The target is the NifU N-terminal domain-containing protein of the NIF system for FeS cluster assembly, from Bacteria candidate phyla.

Target sequence: MNNTLYQEELLEHFKYPRNKKAIANPSFESNLDNPSCGDKVQIQGIITNNVITDLGFSGSGCVISQAAASMLTNHCIGKTVDEVMNLTKDDIFALVGIKLGPTRTKCALLSLQVLQEGLAQQRIKKNT

Starting binder: GNPSLSLLEEFLEEERSYKNYDEVEKIFEELKEKYPVDSEEFEELLFKAFKEYGYTKEQFDIVYIFFINQ

A model of the two together, with the target as the first chain:
Amino acid sequence: MNNTLYQEELLEHFKYPRNKKAIANPSFESNLDNPSCGDKVQIQGIITNNVITDLGFSGSGCVISQAAASMLTNHCIGKTVDEVMNLTKDDIFALVGIKLGPTRTKCALLSLQVLQEGLAQQRIKKNT
Amino acid sequence: GNPSLSLLEEFLEEERSYKNYDEVEKIFEELKEKYPVDSEEFEELLFKAFKEYGYTKEQFDIVYIFFINQ
Repeated sequence: MNNTLYQEELLEHFKYPRNKKAIANPSFESNLDNPSCGDKVQIQGIITNNVITDLGFSGSGCVISQAAASMLTNHCIGKTVDEVMNLTKDDIFALVGIKLGPTRTKCALLSLQVLQEGLAQQRIKKNT
Repeated sequence: GNPSLSLLEEFLEEERSYKNYDEVEKIFEELKEKYPVDSEEFEELLFKAFKEYGYTKEQFDIVYIFFINQ
């Protein structure tokens, strides 16, 4: 029963994604292609005073990668850059809420990697 | 408040309309006897079997999630 509830939420995020949109004049943009599975995720965002005020994602991929991108972007709007940079694999597993094998786990983590890389690159540009 | 189960049930009923659903379910149970469910080998062998029976990657993901979270 508990896993059925989380499966329903994951499928809802796949079918009705949150934040699947382009961001006008983004503060950062990041994308990764995963050649081993064919998933592609791009994330754009707006940062104001170290707070993420908007996020958008796009791309193509499996059910899990798209649903995770929807859940992650929804979770991260309103947080500081430092809070998001401190997110871990376990935080993603908590958002997704269902058991996955190791290959689909990589799909679930792709959006976190894309987001954190984009934030890290934005931080580097401010220092150069 | 828990979400309705109707969306998942609709996906599973649609997937069960494929004529090979019983065969892939049998393969899932057979692979569980040979490999740890949390291994890459289990997941890859199961995916290959689904593809041989005409499942797309999307269809596999949906049914796989249901199978391992029973």

All structures and outcomes here are predicted by computation, and none has been measured.

## Trial 1

Is predicted binding preserved in the S6E variant? No, it's reduced, and the starting design stays. Ser6, in the binder's first helix, has no stable contact with the target, yet with glutamate the binder cannot be placed reliably. The contacts don't explain why.

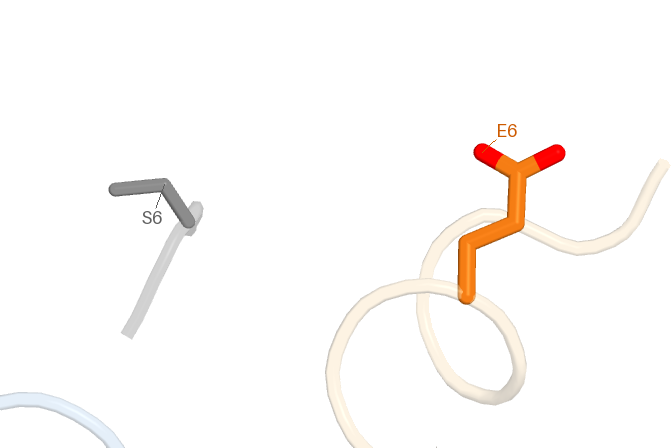
S6E, with the variant overlaid on the earlier pose, shows the old side chain in gray and the new in orange, with no target residue (otherwise blue) near enough to draw. The close-ups each come from a single predicted structure, whose polar contacts are dashed; the description keeps to bonds found in a majority of the models.

## Trial 2

Good or bad for predicted binding: I68K? Very bad, and it is dropped. Ile68, in helix 4, rests against the target's Lys99 and Leu100, with a backbone hydrogen bond to Lys99. The variant's placement is uncertain, but a positive charge probably suits neither neighbor.

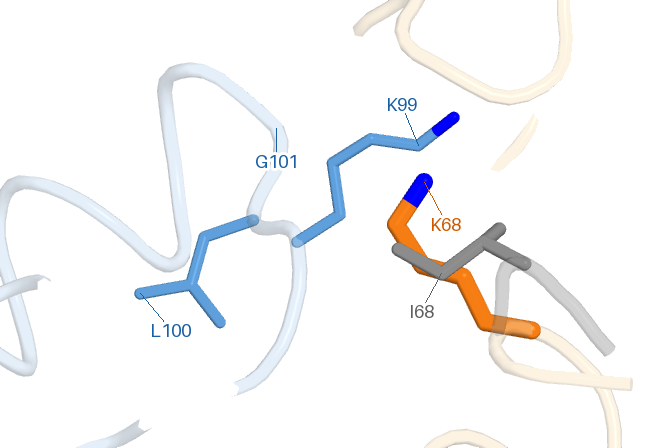
I68K beside the target's Lys99, Leu100 and Gly101.

## Trial 3

Is L8M a help, a hindrance or neither for modelled binding? Neither, really, so Leu8 stays. In helix 1, Leu8 makes a backbone hydrogen bond to the target's Glu8, while methionine lies against Gln7 and Glu8. The binder's Phe66 also reaches the target's Leu11. The two greasy side chains seem to serve about equally.

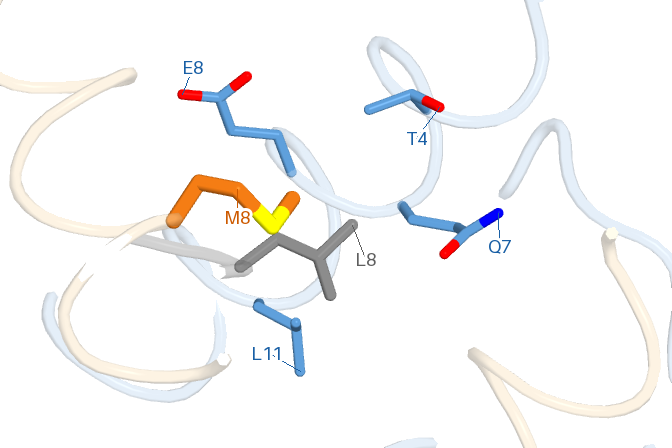
L8M with the target's Thr4, Gln7, Glu8 and Leu11.

## Trial 4

Is predicted binding preserved with K57Q? Preserved and improved, making this the best design so far. Lys57, in helix 4, hydrogen-bonds to the backbone of the target's Cys37, whereas glutamine settles against Cys62. A shorter, neutral side chain may sit more comfortably near the target's positive Arg104.

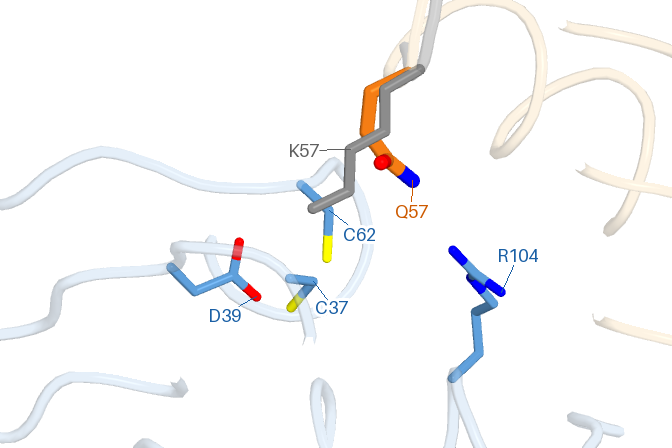
K57Q with the target's Cys37, Asp39, Cys62 and Arg104.

## Trial 5

Good or bad for computed binding: F47E+E58K? Good, and both are carried forward. In helix 3, Phe47 only grazes the target's Arg104, while glutamate forms a salt bridge with it. In helix 4, Lys58 lies against the target's Phe14 and Val63 just as Glu58 does. The new charge pair is a plausible cause, but neither replacement is tried alone.

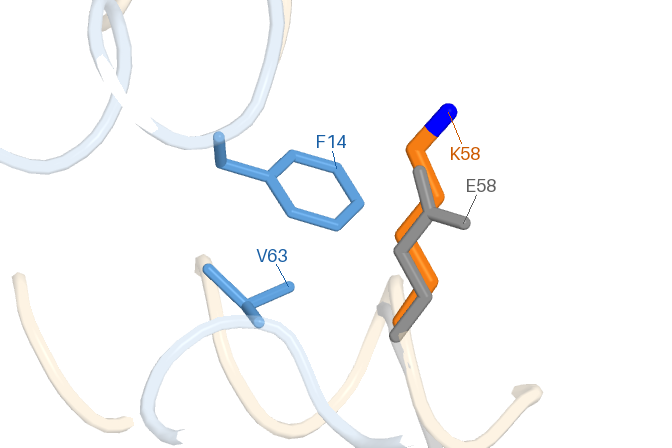
E58K beside the target's Phe14 and Val63.

## Trial 6

Does S6H+L7T+E47D help or hinder predicted binding? It hinders greatly, and all three are dropped. In helix 1, His6 loses serine's faint contact with the target's Glu8. Thr7 touches the target's Lys15, giving up leucine's contacts with Leu11 and Glu12 and its backbone bond to Glu8. Asp47 keeps the salt bridge, so a loosened first helix may matter more, though the effects cannot be separated.

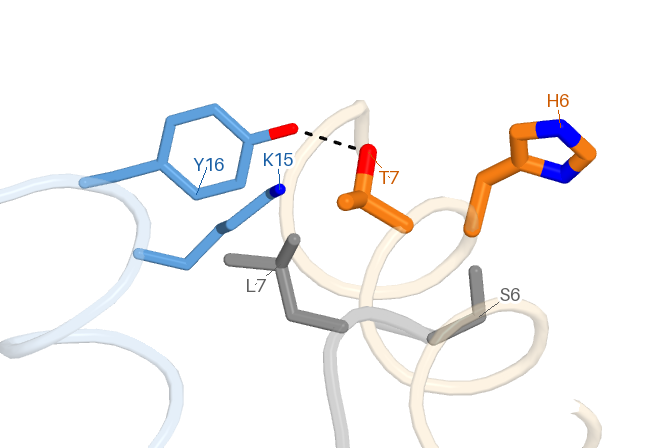
L7T and S6H near the target's Lys15 and Tyr16, with the old binder overlaid on the new pose.

## Trial 7

Does predicted binding survive I62T+Y64I? It is greatly reduced, and the pair is discarded. In helix 4, Ile62 brushes the target's Leu11 and Val63, while Tyr64 leans on Arg104 and hydrogen-bonds to the Gly101 backbone. The variant has no reliable placement. Isoleucine lacks tyrosine's ring and hydroxyl, and threonine is more polar than isoleucine, so either replacement could be responsible.

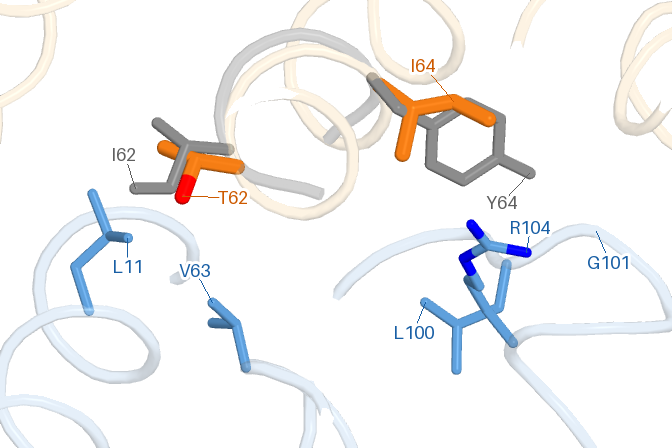
Y64I and I62T with the target's Leu11, Val63, Leu100, Gly101 and Arg104.

## Trial 8

Good or bad for modelled binding: Y53L+F66K? Bad, so neither is kept. Position 53, in helix 3, makes no lasting target contact either way. In helix 4, Phe66 skims the target's Gln7, and lysine skims Gln7 and Leu11. The binder's Leu7 and Leu8 lose their backbone bonds to the target's Glu8, suggesting that helix 1 is indirectly disturbed.

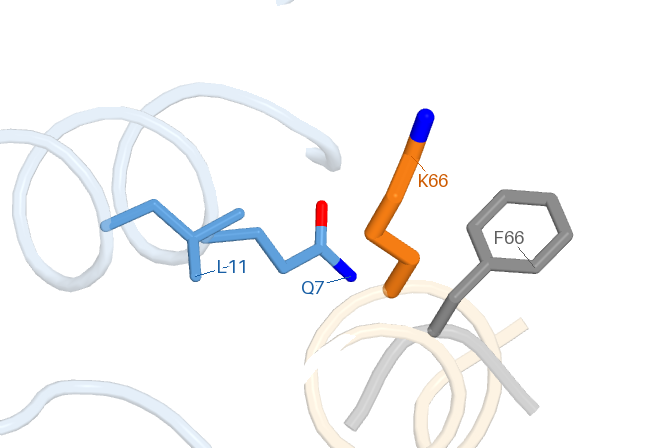
F66K near the target's Gln7 and Leu11.

## Trial 9

What is the predicted verdict on K19E+E25L: help, hindrance or neither? A hindrance, and both are dropped. Neither binder position, 19 in a loop or 25 in helix 2, holds the target before or after. Helix 1 again loses its backbone bonds to the target's Glu8, but the contacts don't reveal how.

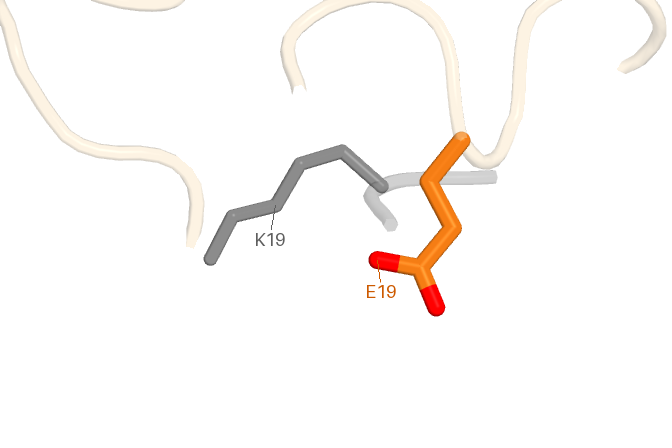
K19E, with the old binder overlaid on the new pose and no target residue in range.

## Trial 10

Is computed binding preserved with P3A? Yes, essentially, but the replacement is not adopted. Neither proline nor alanine at this spot, early in helix 1, engages the target.

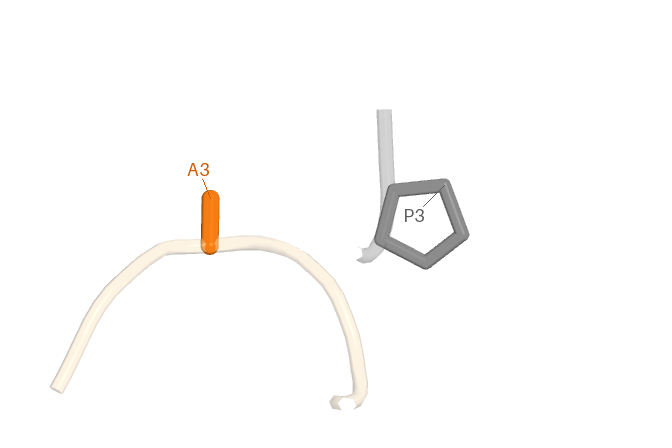
P3A, with the old binder overlaid on the new pose and no target residue nearby.

## Trial 11

Good or bad for predicted binding: L8P+F11Y+D61E? Good, and this becomes the best design so far. In helix 1, Pro8 touches only the target's Glu8, giving up leucine's backbone bond to it and contacts with Gln7 and Leu11. Tyr11 keeps phenylalanine's contact with Leu11.

In helix 4, Asp61 forms a salt bridge with the target's Arg104 and a hydrogen bond to the Val63 backbone. The longer Glu61 loses the bridge but lies against Cys62 and bonds to the backbones of both Val63 and Ile64. These residues begin a target helix, where exposed amides can welcome a carboxylate. The binder's Phe66 also gains the target's Thr4 and Gln7, and Ile62 gains Leu11. No single replacement can be credited.

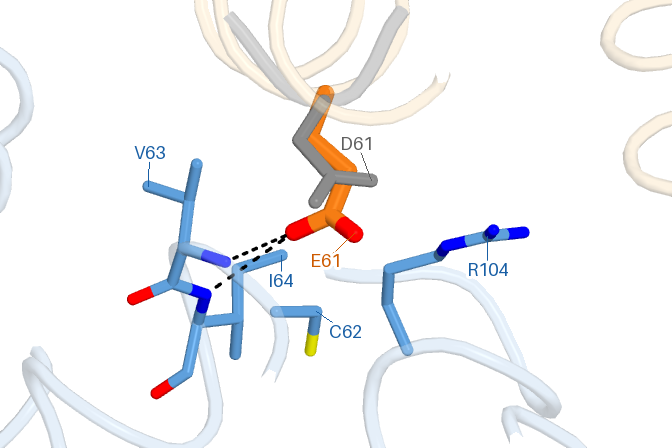
D61E with the target's Cys62, Val63, Ile64 and Arg104.

## Trial 12

On this new background, is P3A expected to help or hinder binding? Neither, so Pro3 stays. Both side chains remain clear of the target, and an added contact between the binder's Glu43 and the target's Arg104 brings no evident benefit.

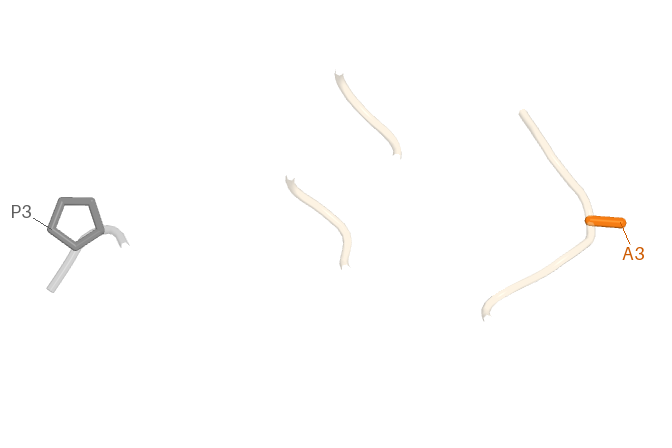
P3A, with the old binder superposed on the new pose and no target residue close enough to show.

## Trial 13

Is predicted binding preserved in G1S+E61D+F66K? No, it falls sharply, and all three are dropped. Position 1, at the binder's tip, stays off the target. Asp61 regains the bridge to the target's Arg104 but loses the Cys62 contact and Ile64 backbone bond. Phe66 covers the target's Thr4, Gln7 and Leu11, while lysine reaches only Leu11. Either helix 4 replacement could be costly.

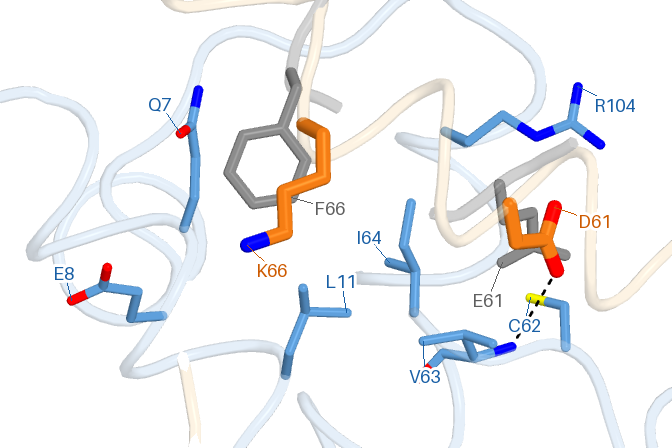
E61D and F66K with the target's Gln7, Glu8, Leu11, Cys62, Val63, Ile64 and Arg104.

## Trial 14

Good or bad for modelled binding: F66K alone? Very bad, so Phe66 stays. Lysine again keeps only the target's Leu11. The binder shifts, and its Ile68 lets go of the target's Lys99 and Leu100. The broad ring probably helps seat helix 4 in a way a flexible, charged chain cannot. Since F66K suffices for a large loss, the previous trial says little about Asp61.

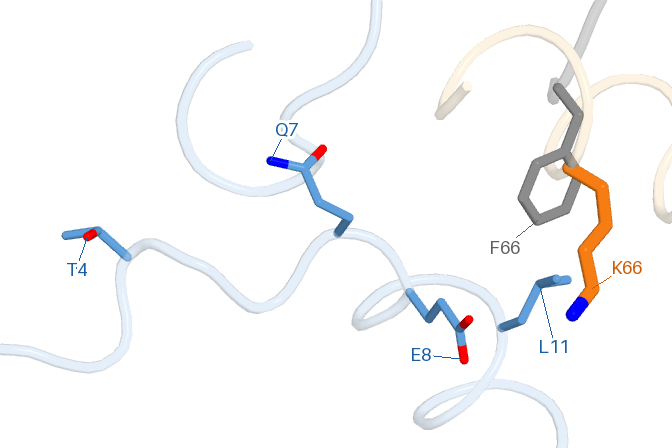
F66K with the target's Thr4, Gln7, Glu8 and Leu11.

## Trial 15

Is P8S+E40R a help or a hindrance to predicted binding? A hindrance, and the pair is not kept. Ser8 adds hydrogen bonds to the target's Glu8, which proline merely touches. In helix 3, Glu40 rests on the target's Pro102, but arginine hardly reaches it. The binder's Ile62 and Phe66 lose the target's Leu11 and Thr4, respectively. Lost packing may outweigh the new bonds, or arginine may be unwelcome near the target's basic residues.

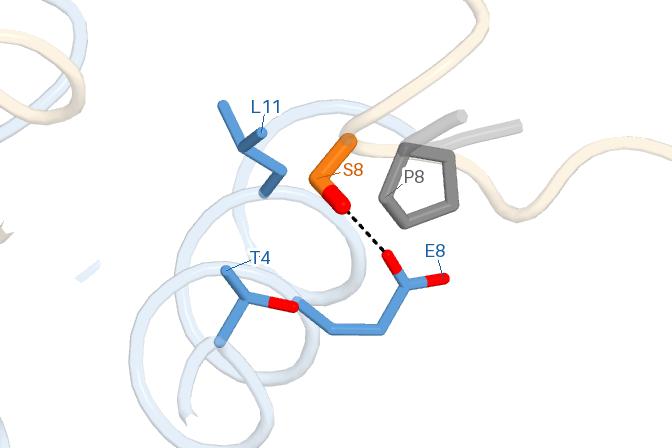
P8S with the target's Thr4, Glu8 and Leu11.

## Trial 16

Is computed binding preserved with N69F? No, it is much reduced, and Asn69 stays. At the end of helix 4, asparagine touches the target's Gln7, Ile98 and Lys99 and hydrogen-bonds to the Lys99 backbone. Phenylalanine spreads over Asn3, Tyr6, Gln7, Gly97 and Ile98 but loses that bond, and the binder's Tyr64 loses its bond to the target's Gly101. The bulky ring likely displaces these polar anchors.

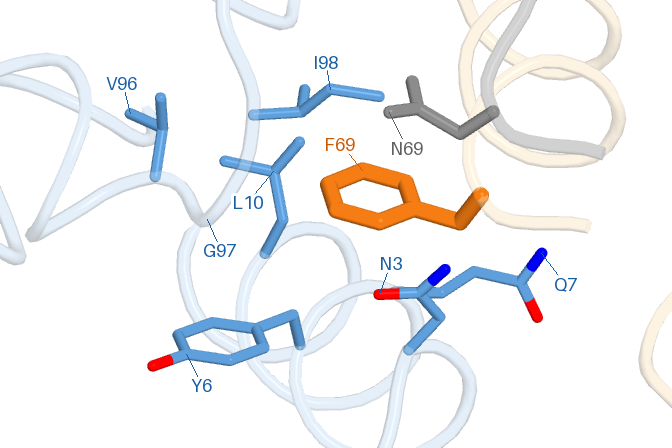
N69F with the target's Asn3, Tyr6, Gln7, Leu10, Val96, Gly97 and Ile98.

## What the predictions favor

The best design overall comes from trial 11 and carries L8P+F11Y+F47E+K57Q+E58K+D61E. It is predicted to bind far better than the start, with a confidently modelled interface.

Final binder: GNPSLSLPEEYLEEERSYKNYDEVEKIFEELKEKYPVDSEEFEELLEKAFKEYGYTQKQFEIVYIFFINQ

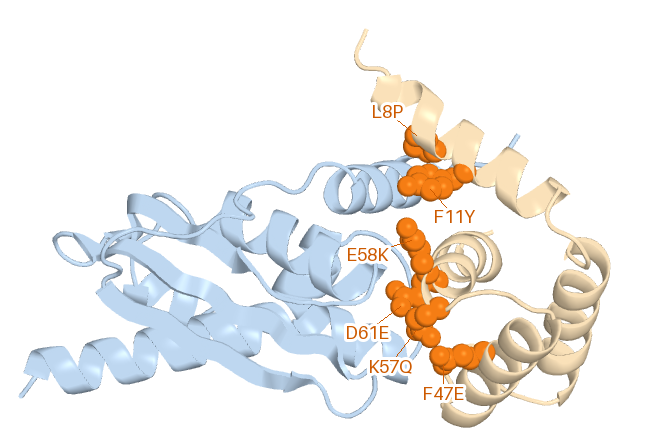
The final complex, with the target pale blue, the binder pale orange and side chains that differ from the start as orange spheres.

The predictions favor an interface carried by the binder's helix 4. Ile62, Ile65, Phe66 and Ile68 supply hydrophobic surface against the target's Gln7, Leu11, Ile64 and residues 98 to 100. Glu61, Tyr64 and Asn69 supply hydrogen bonds to the target's backbone at Val63 and Ile64, Gly101, and Lys99, respectively.

Around the target's Arg104, the favored design places acids at 43 and 47, rings at 60 and 64, and glutamine rather than lysine at 57. Its first helix contributes lightly, through Pro8 and Tyr11. Several of these choices are supported only in combination.

The clearest things to avoid are lysine at binder position 66 or 68, phenylalanine at 69 and, for less evident reasons, glutamate at 6.